The target, a LytTR family transcriptional regulator from Spirosoma, poses a problem of mixed chemistry. At this site, hydrophobic side chains sit among hydroxyls, amides and acids, spread over loops, strands and helices. A nanobody must cover the greasy parts while finding partners for the polar groups it buries.

The structures and all effects on binding described here are a prediction model's judgments, not measurements.

Target sequence: MFPVSTQEAAYFTIEDGLSCMITFDGRKLPLSQTLDVIEEQLDPHQFYRANRQYLIAFGAVKEVEPYYTRKLAVKLKSVKSETVFVSREKSTSFLHWLENR

Starting nanobody: QVQLVESGGGLVQAGGSLRLSCAASRRIFSDYNMAWFRQAPGKEREFVAKILIFNGKTTYGDSVKGRFTISRDNAEYLVYLQMDSLKPEDTAVYYCAAIPILPIGGSPDEPDYWGQGTQVTVSS

Modelled complex:
Amino acid sequence: MFPVSTQEAAYFTIEDGLSCMITFDGRKLPLSQTLDVIEEQLDPHQFYRANRQYLIAFGAVKEVEPYYTRKLAVKLKSVKSETVFVSREKSTSFLHWLENR
Amino acid sequence: QVQLVESGGGLVQAGGSLRLSCAASRRIFSDYNMAWFRQAPGKEREFVAKILIFNGKTTYGDSVKGRFTISRDNAEYLVYLQMDSLKPEDTAVYYCAAIPILPIGGSPDEPDYWGQGTQVTVSS
Repeated sequence: MFPVSTQEAAYFTIEDGLSCMITFDGRKLPLSQTLDVIEEQLDPHQFYRANRQYLIAFGAVKEVEPYYTRKLAVKLKSVKSETVFVSREKSTSFLHWLENR
Repeated sequence: QVQLVESGGGLVQAGGSLRLSCAASRRIFSDYNMAWFRQAPGKEREFVAKILIFNGKTTYGDSVKGRFTISRDNAEYLVYLQMDSLKPEDTAVYYCAAIPILPIGGSPDEPDYWGQGTQVTVSS
């Protein structure tokens, strides 16, 4: 079995209390570490902690839309077409992270 | 082919200093954190130091804390171990190791790759 590169990760989420990595090609791989621990070790230029449930790659962001004028709805390029919400409090930080390329 | 190449080992008098280097690769620096381990004759391999590549946070084994410093050069894909105030008890083969950021199906803090090792001998 080959190691999984961080470049293959589209996002990380929590499912049934366990951290999971979702790859761009649609694999779901369980991780023993919390999203907090995973986030600390990853490149912050490549990954953003959108909320408690989602840590997303820049390459996974398909589009961003206003949601109830105070939040952002982030659509992902995943097979599941996930929508991830960014709070009003984090919206400026998130947009800056997207812009800073 | 992933390789970790240590250098800088040798003979040094107690109280002296030595700096070890580990040459890695861009792939290693994108997906792994880096660590040093050591193994003295007749003993189990012992954790020495770890550095998180993206934020530089360091962790040390109790026996070397305050005397050894791990550091990195991300542009050259190098990791260093500065060893000061050396004691005869530090005599060992020192190994560079790569610990996956994403230990899928494995234990955290377990290295995937090891260097060949470099001998450090501290004389009285």

Residues are numbered sequentially along each chain, not by an antibody scheme. Every swap is in the nanobody, and each mutant is built from and compared with the incumbent, the best design so far.

## Mutant 1: position 101

What does Ile101Leu do in CDR3?

Result: The swap is expected to hurt, so the starting design stays. Both isomers pack against target Gln41 and Leu42, so the contacts do not explain the difference. Isoleucine's branching near the backbone may suit this loop better.

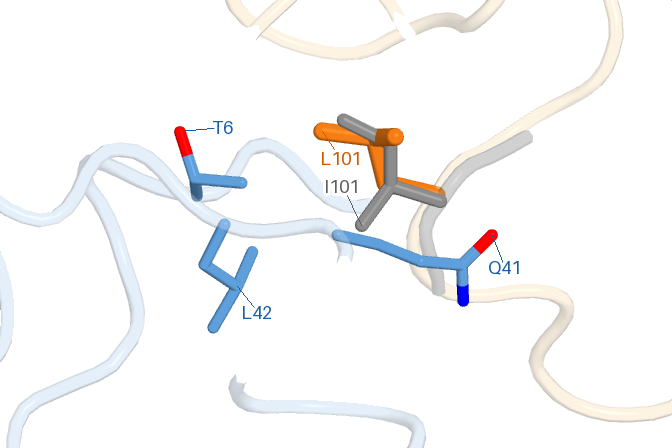
Ile101Leu beside target Thr6, Gln41 and Leu42, with the old side chain gray, the new one orange and target residues blue. Dashes in these pictures mark polar contacts in a single prediction; the discussion ignores those that don't recur across predictions.

## Mutant 2: positions 52 and 113

How does Leu52Ile/Tyr113Ile, in CDR2 and CDR3, fare?

Result: The pair is predicted to be beneficial and becomes the incumbent. Ile52 rests on target Glu40 and Gln41, as leucine did. Tyr113 only grazed target Pro3, and Ile113 has no lasting contact. These contacts offer no clear explanation, and neither swap can be credited alone.

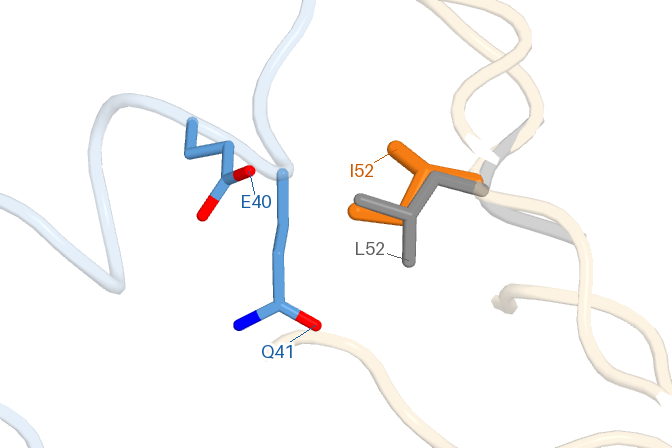
Leu52Ile with target Glu40 and Gln41.

## Mutant 3: position 104

What follows from Ile104Trp in CDR3?

Result: This is a predicted loss, and Ile104 stays. Isoleucine lies against a hydrophobic patch of target Val4, Met21, Leu29 and Leu31, whereas tryptophan reaches only Leu29 and Pro30. The broad, rigid ring probably cannot settle into the same space.

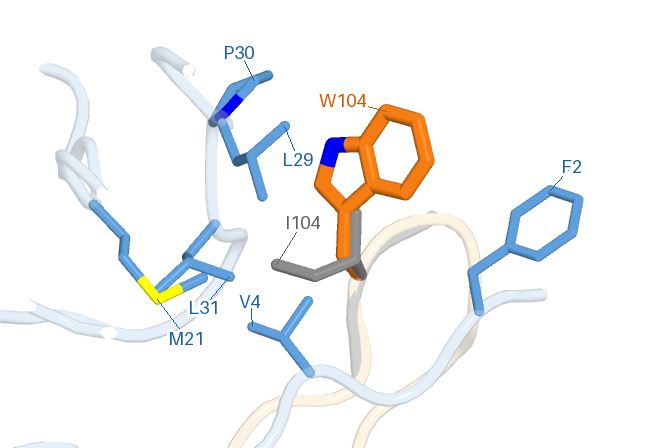
Ile104Trp with target Phe2, Val4, Met21, Leu29, Pro30 and Leu31.

## Mutant 4: positions 54 and 108

What happens with Phe54Leu/Pro108Phe, in CDR2 and CDR3?

Result: The pair is computed to be strongly unfavorable and is dropped. Leu54 still meets target Leu42 and Asp43, while Phe108 extends proline's contact with target Gln33 to Val37 and Gln41. Binder Asn55 gains a hydrogen bond to the target Leu42 backbone, but Asp31 loses one to target Thr6, and Ile52 and Ile101 leave target Glu40 and Gln41, respectively. The binder may be displaced, by either swap or both.

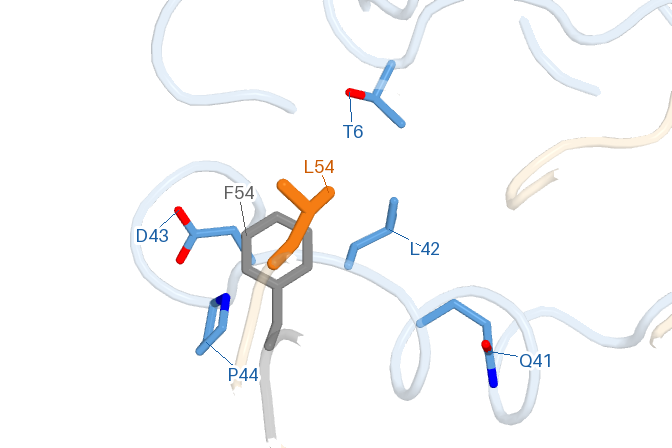
Phe54Leu with target Thr6, Gln41, Leu42, Asp43 and Pro44.

## Mutant 5: position 31

What is the effect of Asp31Tyr in CDR1?

Result: It is predicted to diminish binding sharply, so Asp31 stays. Aspartate hydrogen-bonds to target Ser5 and Thr6, including the Thr6 backbone. Tyrosine instead lies along target Phe2 through Ser5. Binder Leu102 and Gly106 gain contacts, but Ser30 loses its backbone bond to target Thr6, and Ile52 and Ile101 lose some packing. Added surface apparently cannot replace a carboxylate accepting several hydrogen bonds.

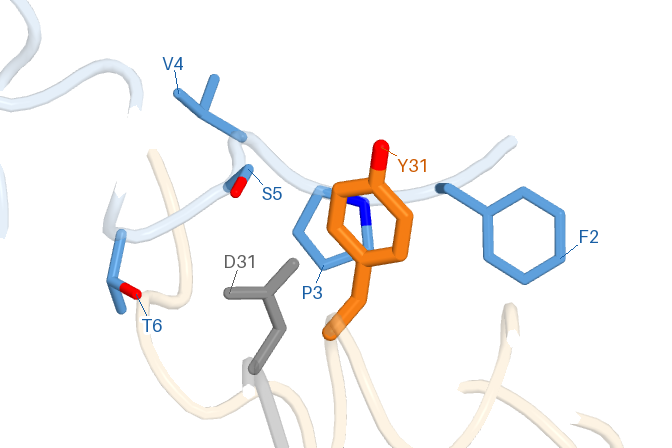
Asp31Tyr with target Phe2, Pro3, Val4, Ser5 and Thr6.

## Mutant 6: position 108

How does Pro108Asp in CDR3 compare?

Result: A loss is predicted, and proline is kept. Packing on target Gln33 gives way to a hydrogen bond with Ser32. That bond may not repay the lost packing and the loop stiffness that proline supplies.

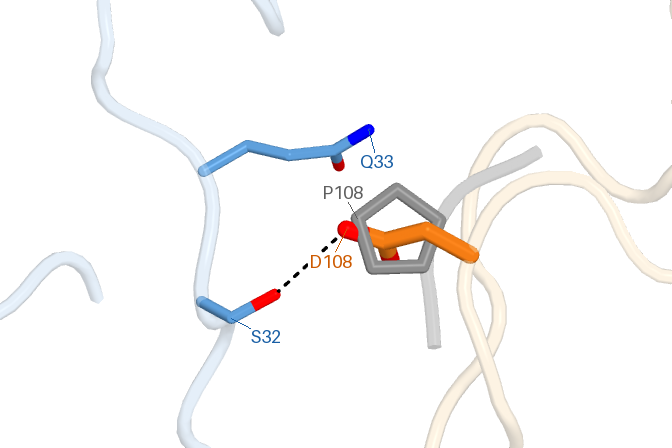
Pro108Asp with target Ser32 and Gln33.

## Mutant 7: position 31

What does Asp31His do?

Result: It is expected to hurt badly and is set aside. Histidine touches target Ser5 but makes none of aspartate's hydrogen bonds. Binder Ser30 again loses its bond to target Thr6, and Ile101 leaves target Leu42. Both rings tried here suggest that a small hydrogen-bond acceptor fits best.

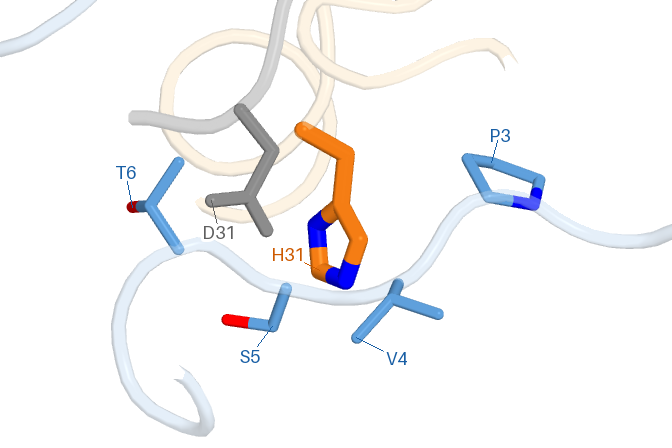
Asp31His with target Pro3, Val4, Ser5 and Thr6.

## Mutant 8: position 112

What comes of Asp112Glu in CDR3?

Result: The swap is predicted to be neutral, leaving the incumbent in place. The longer acid trades packing on target Met1 for packing on Pro3, apparently an even exchange along the target's N-terminus.

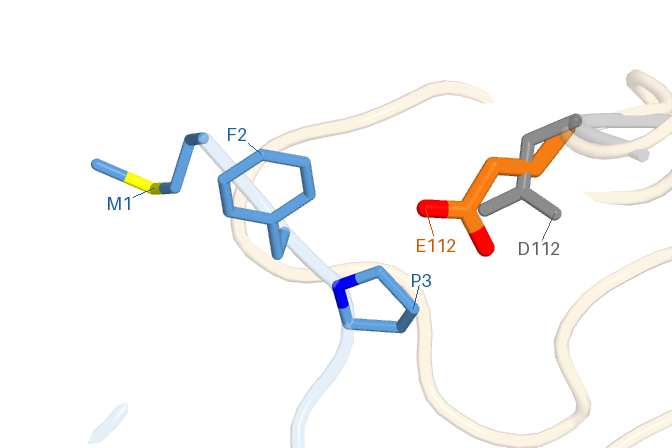
Asp112Glu with target Met1, Phe2 and Pro3.

## Mutant 9: position 30

How does Ser30Ala in CDR1 fare?

Result: Little change is expected, and serine stays. Its backbone hydrogen bond to target Thr6 dwindles to a glancing contact with alanine, suggesting that this bond contributes little.

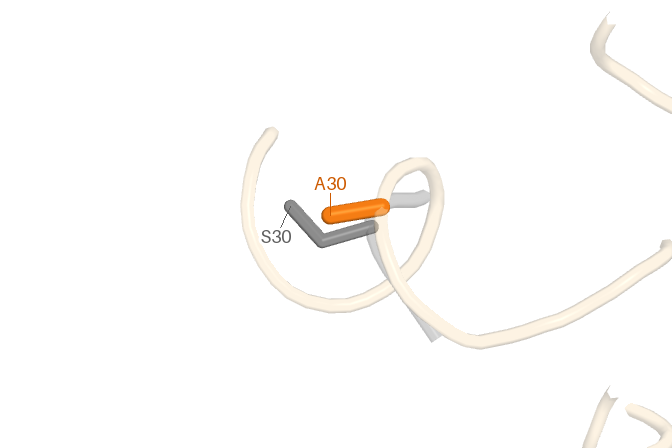
Ser30Ala, with no target residue near enough to draw.

## Mutant 10: positions 55 and 107

What follows from Asn55Asp/Ser107His, in CDR2 and CDR3?

Result: This is a large predicted loss, and neither swap is kept. Asn55 hydrogen-bonds to the backbone of target Glu40, which Asp55 hardly reaches. Aspartate lacks the amide donor and brings negative charge near an acid, a plausible cause. Neither residue at 107 holds a target contact, though an indirect effect remains possible.

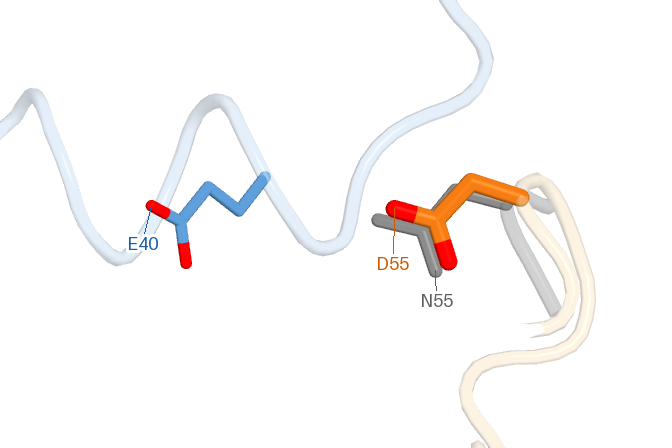
Asn55Asp with target Glu40.

## Mutant 11: position 102

What happens with Leu102Phe in CDR3?

Result: The swap is computed to be unfavorable, so leucine stays. Phenylalanine keeps the contacts with target Thr6, Phe12 and Met21 and adds Leu31, Ile38 and Leu42. However, binder Ile52 and Lys57 lose their packing and salt bridge with target Glu40, and Ile104 leaves target Met21. The ring may fill its own space at the expense of the wider fit.

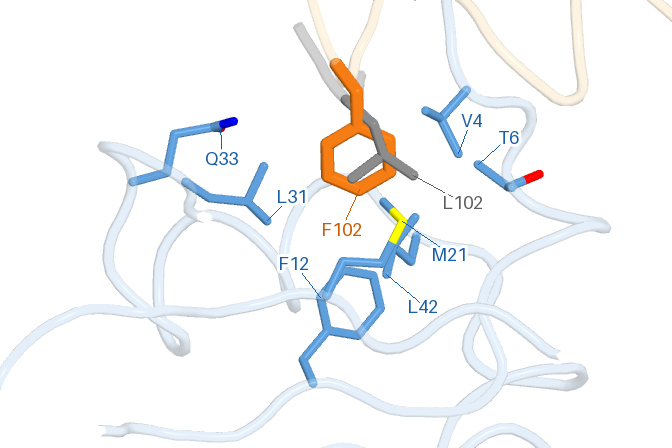
Leu102Phe with target Val4, Thr6, Phe12, Met21, Leu31, Gln33 and Leu42.

## Mutant 12: positions 57 and 106

How does Lys57Tyr/Gly106Asp, in CDR2 and CDR3, compare?

Result: The pair is predicted to be strongly deleterious and is discarded. The model cannot place this mutant reliably, so its contacts are unknown. Tyrosine cannot make Lys57's salt bridge with target Glu40, and aspartate may constrain the loop where Gly106 brushed target Met1. Either could be responsible.

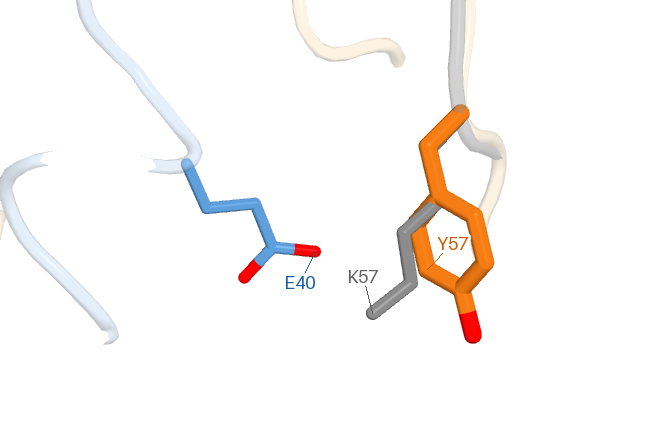
Lys57Tyr near target Glu40, with the mutant overlaid on the incumbent's pose.

## Mutant 13: position 30

What does Ser30Val do?

Result: Binding is computed to be about the same, and serine remains. Valine gives up the backbone bond to target Thr6 and packs on Gln7, in a helix. Nonpolar contact alone seems to bring no net advantage here.

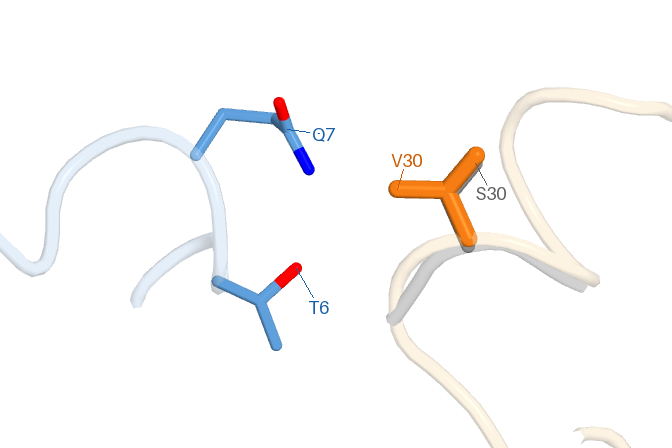
Ser30Val with target Thr6 and Gln7.

## Mutant 14: position 30

What does Ser30Arg do?

Result: It is predicted to boost binding and joins the incumbent. In place of the bond to target Thr6, arginine both packs on and hydrogen-bonds to Gln7. Binder Leu102 also gains a backbone-to-backbone hydrogen bond with target Val4. A long side chain with a donor at its tip plausibly supplies what alanine and valine could not.

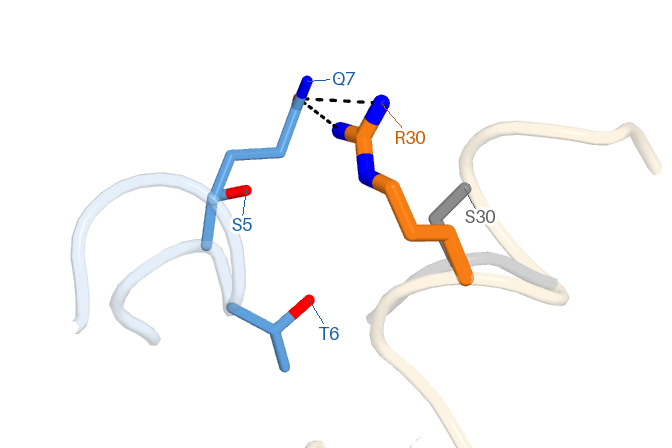
Ser30Arg with target Ser5, Thr6 and Gln7.

## Mutant 15: position 103

What is the effect of Pro103Val in CDR3?

Result: The swap is expected to help and is carried forward. Both residues pack on target Met1. Binder Leu102 adds packing on target Val4 and Glu110 reaches target Met1, while Ile104 gives up target Met21 and Leu31. Removing the proline ring may let the loop lie better along the target's N-terminus.

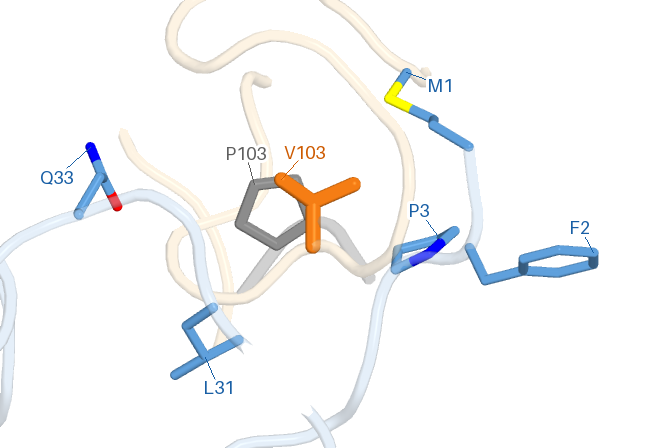
Pro103Val with target Met1, Phe2, Pro3, Leu31 and Gln33.

## Mutant 16: position 101

What comes of Ile101Gly?

Result: It is predicted to be deleterious, and isoleucine stays. Packing on target Gln41 and Leu42 shrinks to faint contact with Gln33 and Gln41. Binder Phe54 and Leu102 pick up target Gln41, but Ile52 leaves it, and Asp31 and Asn55 lose hydrogen bonds to target Ser5 and Glu40, respectively. Taken with the leucine mutant, this suggests that both bulk and shape matter.

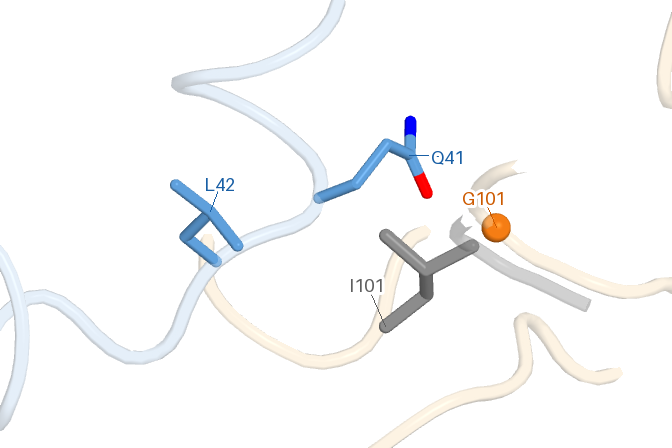
Ile101Gly with target Gln41 and Leu42.

## Mutant 17: position 111

How does Pro111Thr in CDR3 fare?

Result: The outcome is a predicted loss, so proline is retained. Pro111 only skims target Met1, while threonine packs on Phe2 and Pro3. Binder Pro108, however, loses target Gln33, hinting that Pro111 serves mainly to shape the loop.

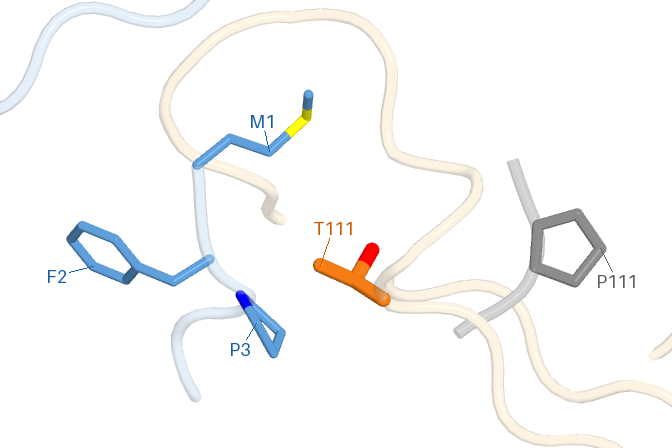
Pro111Thr with target Met1, Phe2 and Pro3, the incumbent overlaid on the mutant's pose.

## Mutant 18: position 54

What does Phe54Leu do on its own?

Result: It is expected to hurt and is not adopted. Leucine keeps target Leu42, Asp43 and Pro44 and adds Gln41, but binder Ile52 and Lys57 both disengage from target Glu40. The aromatic ring may help position CDR2. This swap could explain part of mutant 4's larger predicted loss, although the incumbent has since changed.

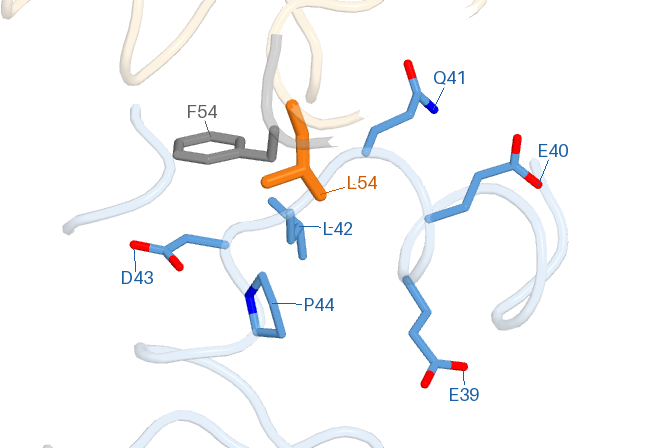
Phe54Leu with target Glu39, Glu40, Gln41, Leu42, Asp43 and Pro44.

## Mutant 19: position 112

What follows from Asp112Asn?

Result: No real change is predicted, and aspartate stays. Both side chains pack on target Met1. Together with the glutamate mutant, this suggests that neither charge nor exact length is critical here.

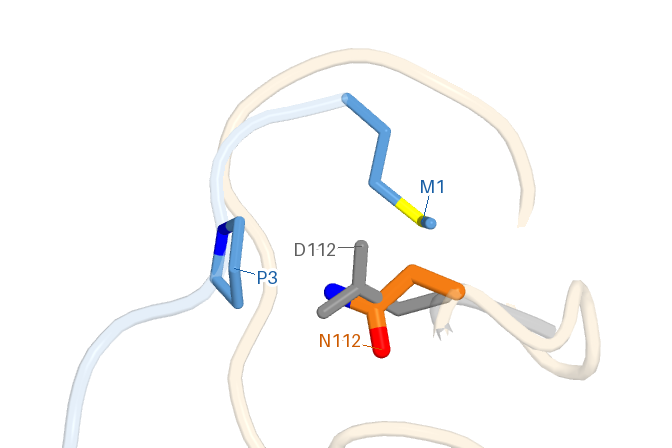
Asp112Asn with target Met1 and Pro3.

## What the target wants

The best design overall is mutant 15, carrying Ser30Arg/Leu52Ile/Pro103Val/Tyr113Ile. It shows a large predicted gain over the start, with a confidently modelled interface.

Final nanobody: QVQLVESGGGLVQAGGSLRLSCAASRRIFRDYNMAWFRQAPGKEREFVAKIIIFNGKTTYGDSVKGRFTISRDNAEYLVYLQMDSLKPEDTAVYYCAAIPILVIGGSPDEPDIWGQGTQVTVSS

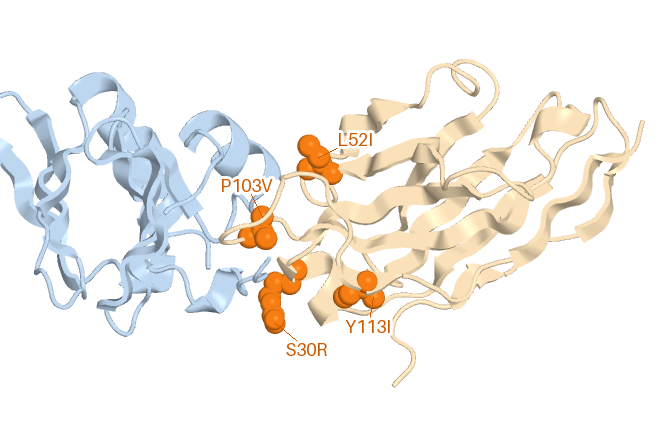
The final complex, with the target pale blue, the binder pale orange and side chains that differ from the start as orange spheres.

In CDR1, the predictions favor precise polar contacts: Asp31 accepting hydrogen bonds from target Ser5 and Thr6, and a long donor, Arg30, reaching target Gln7.

In CDR2, they favor aromatic Phe54 over target Leu42 through Pro44, with aliphatic Ile52 against target Glu40 and Gln41. Asn55 and positively charged Lys57 suit target Glu40, though each was changed only alongside another swap.

In CDR3, they favor moderately sized aliphatic side chains: Ile101 on target Gln41 and Leu42, Leu102 on Val4, Thr6 and Phe12, Val103 on Met1, and Ile104 on Val4 and Leu29. The backbones of binder Leu102 and Ile104 also hydrogen-bond to those of target Val4 and Phe2. Prolines are preferred at 108 and 111, while 112 tolerates similar polar residues.

The predictions argue against rings at binder positions 31, 102 and 104, against leucine or glycine at 101, and probably against an acid facing target Glu40. They also discourage extra local contact that comes at the cost of established hydrogen bonds or the salt bridge.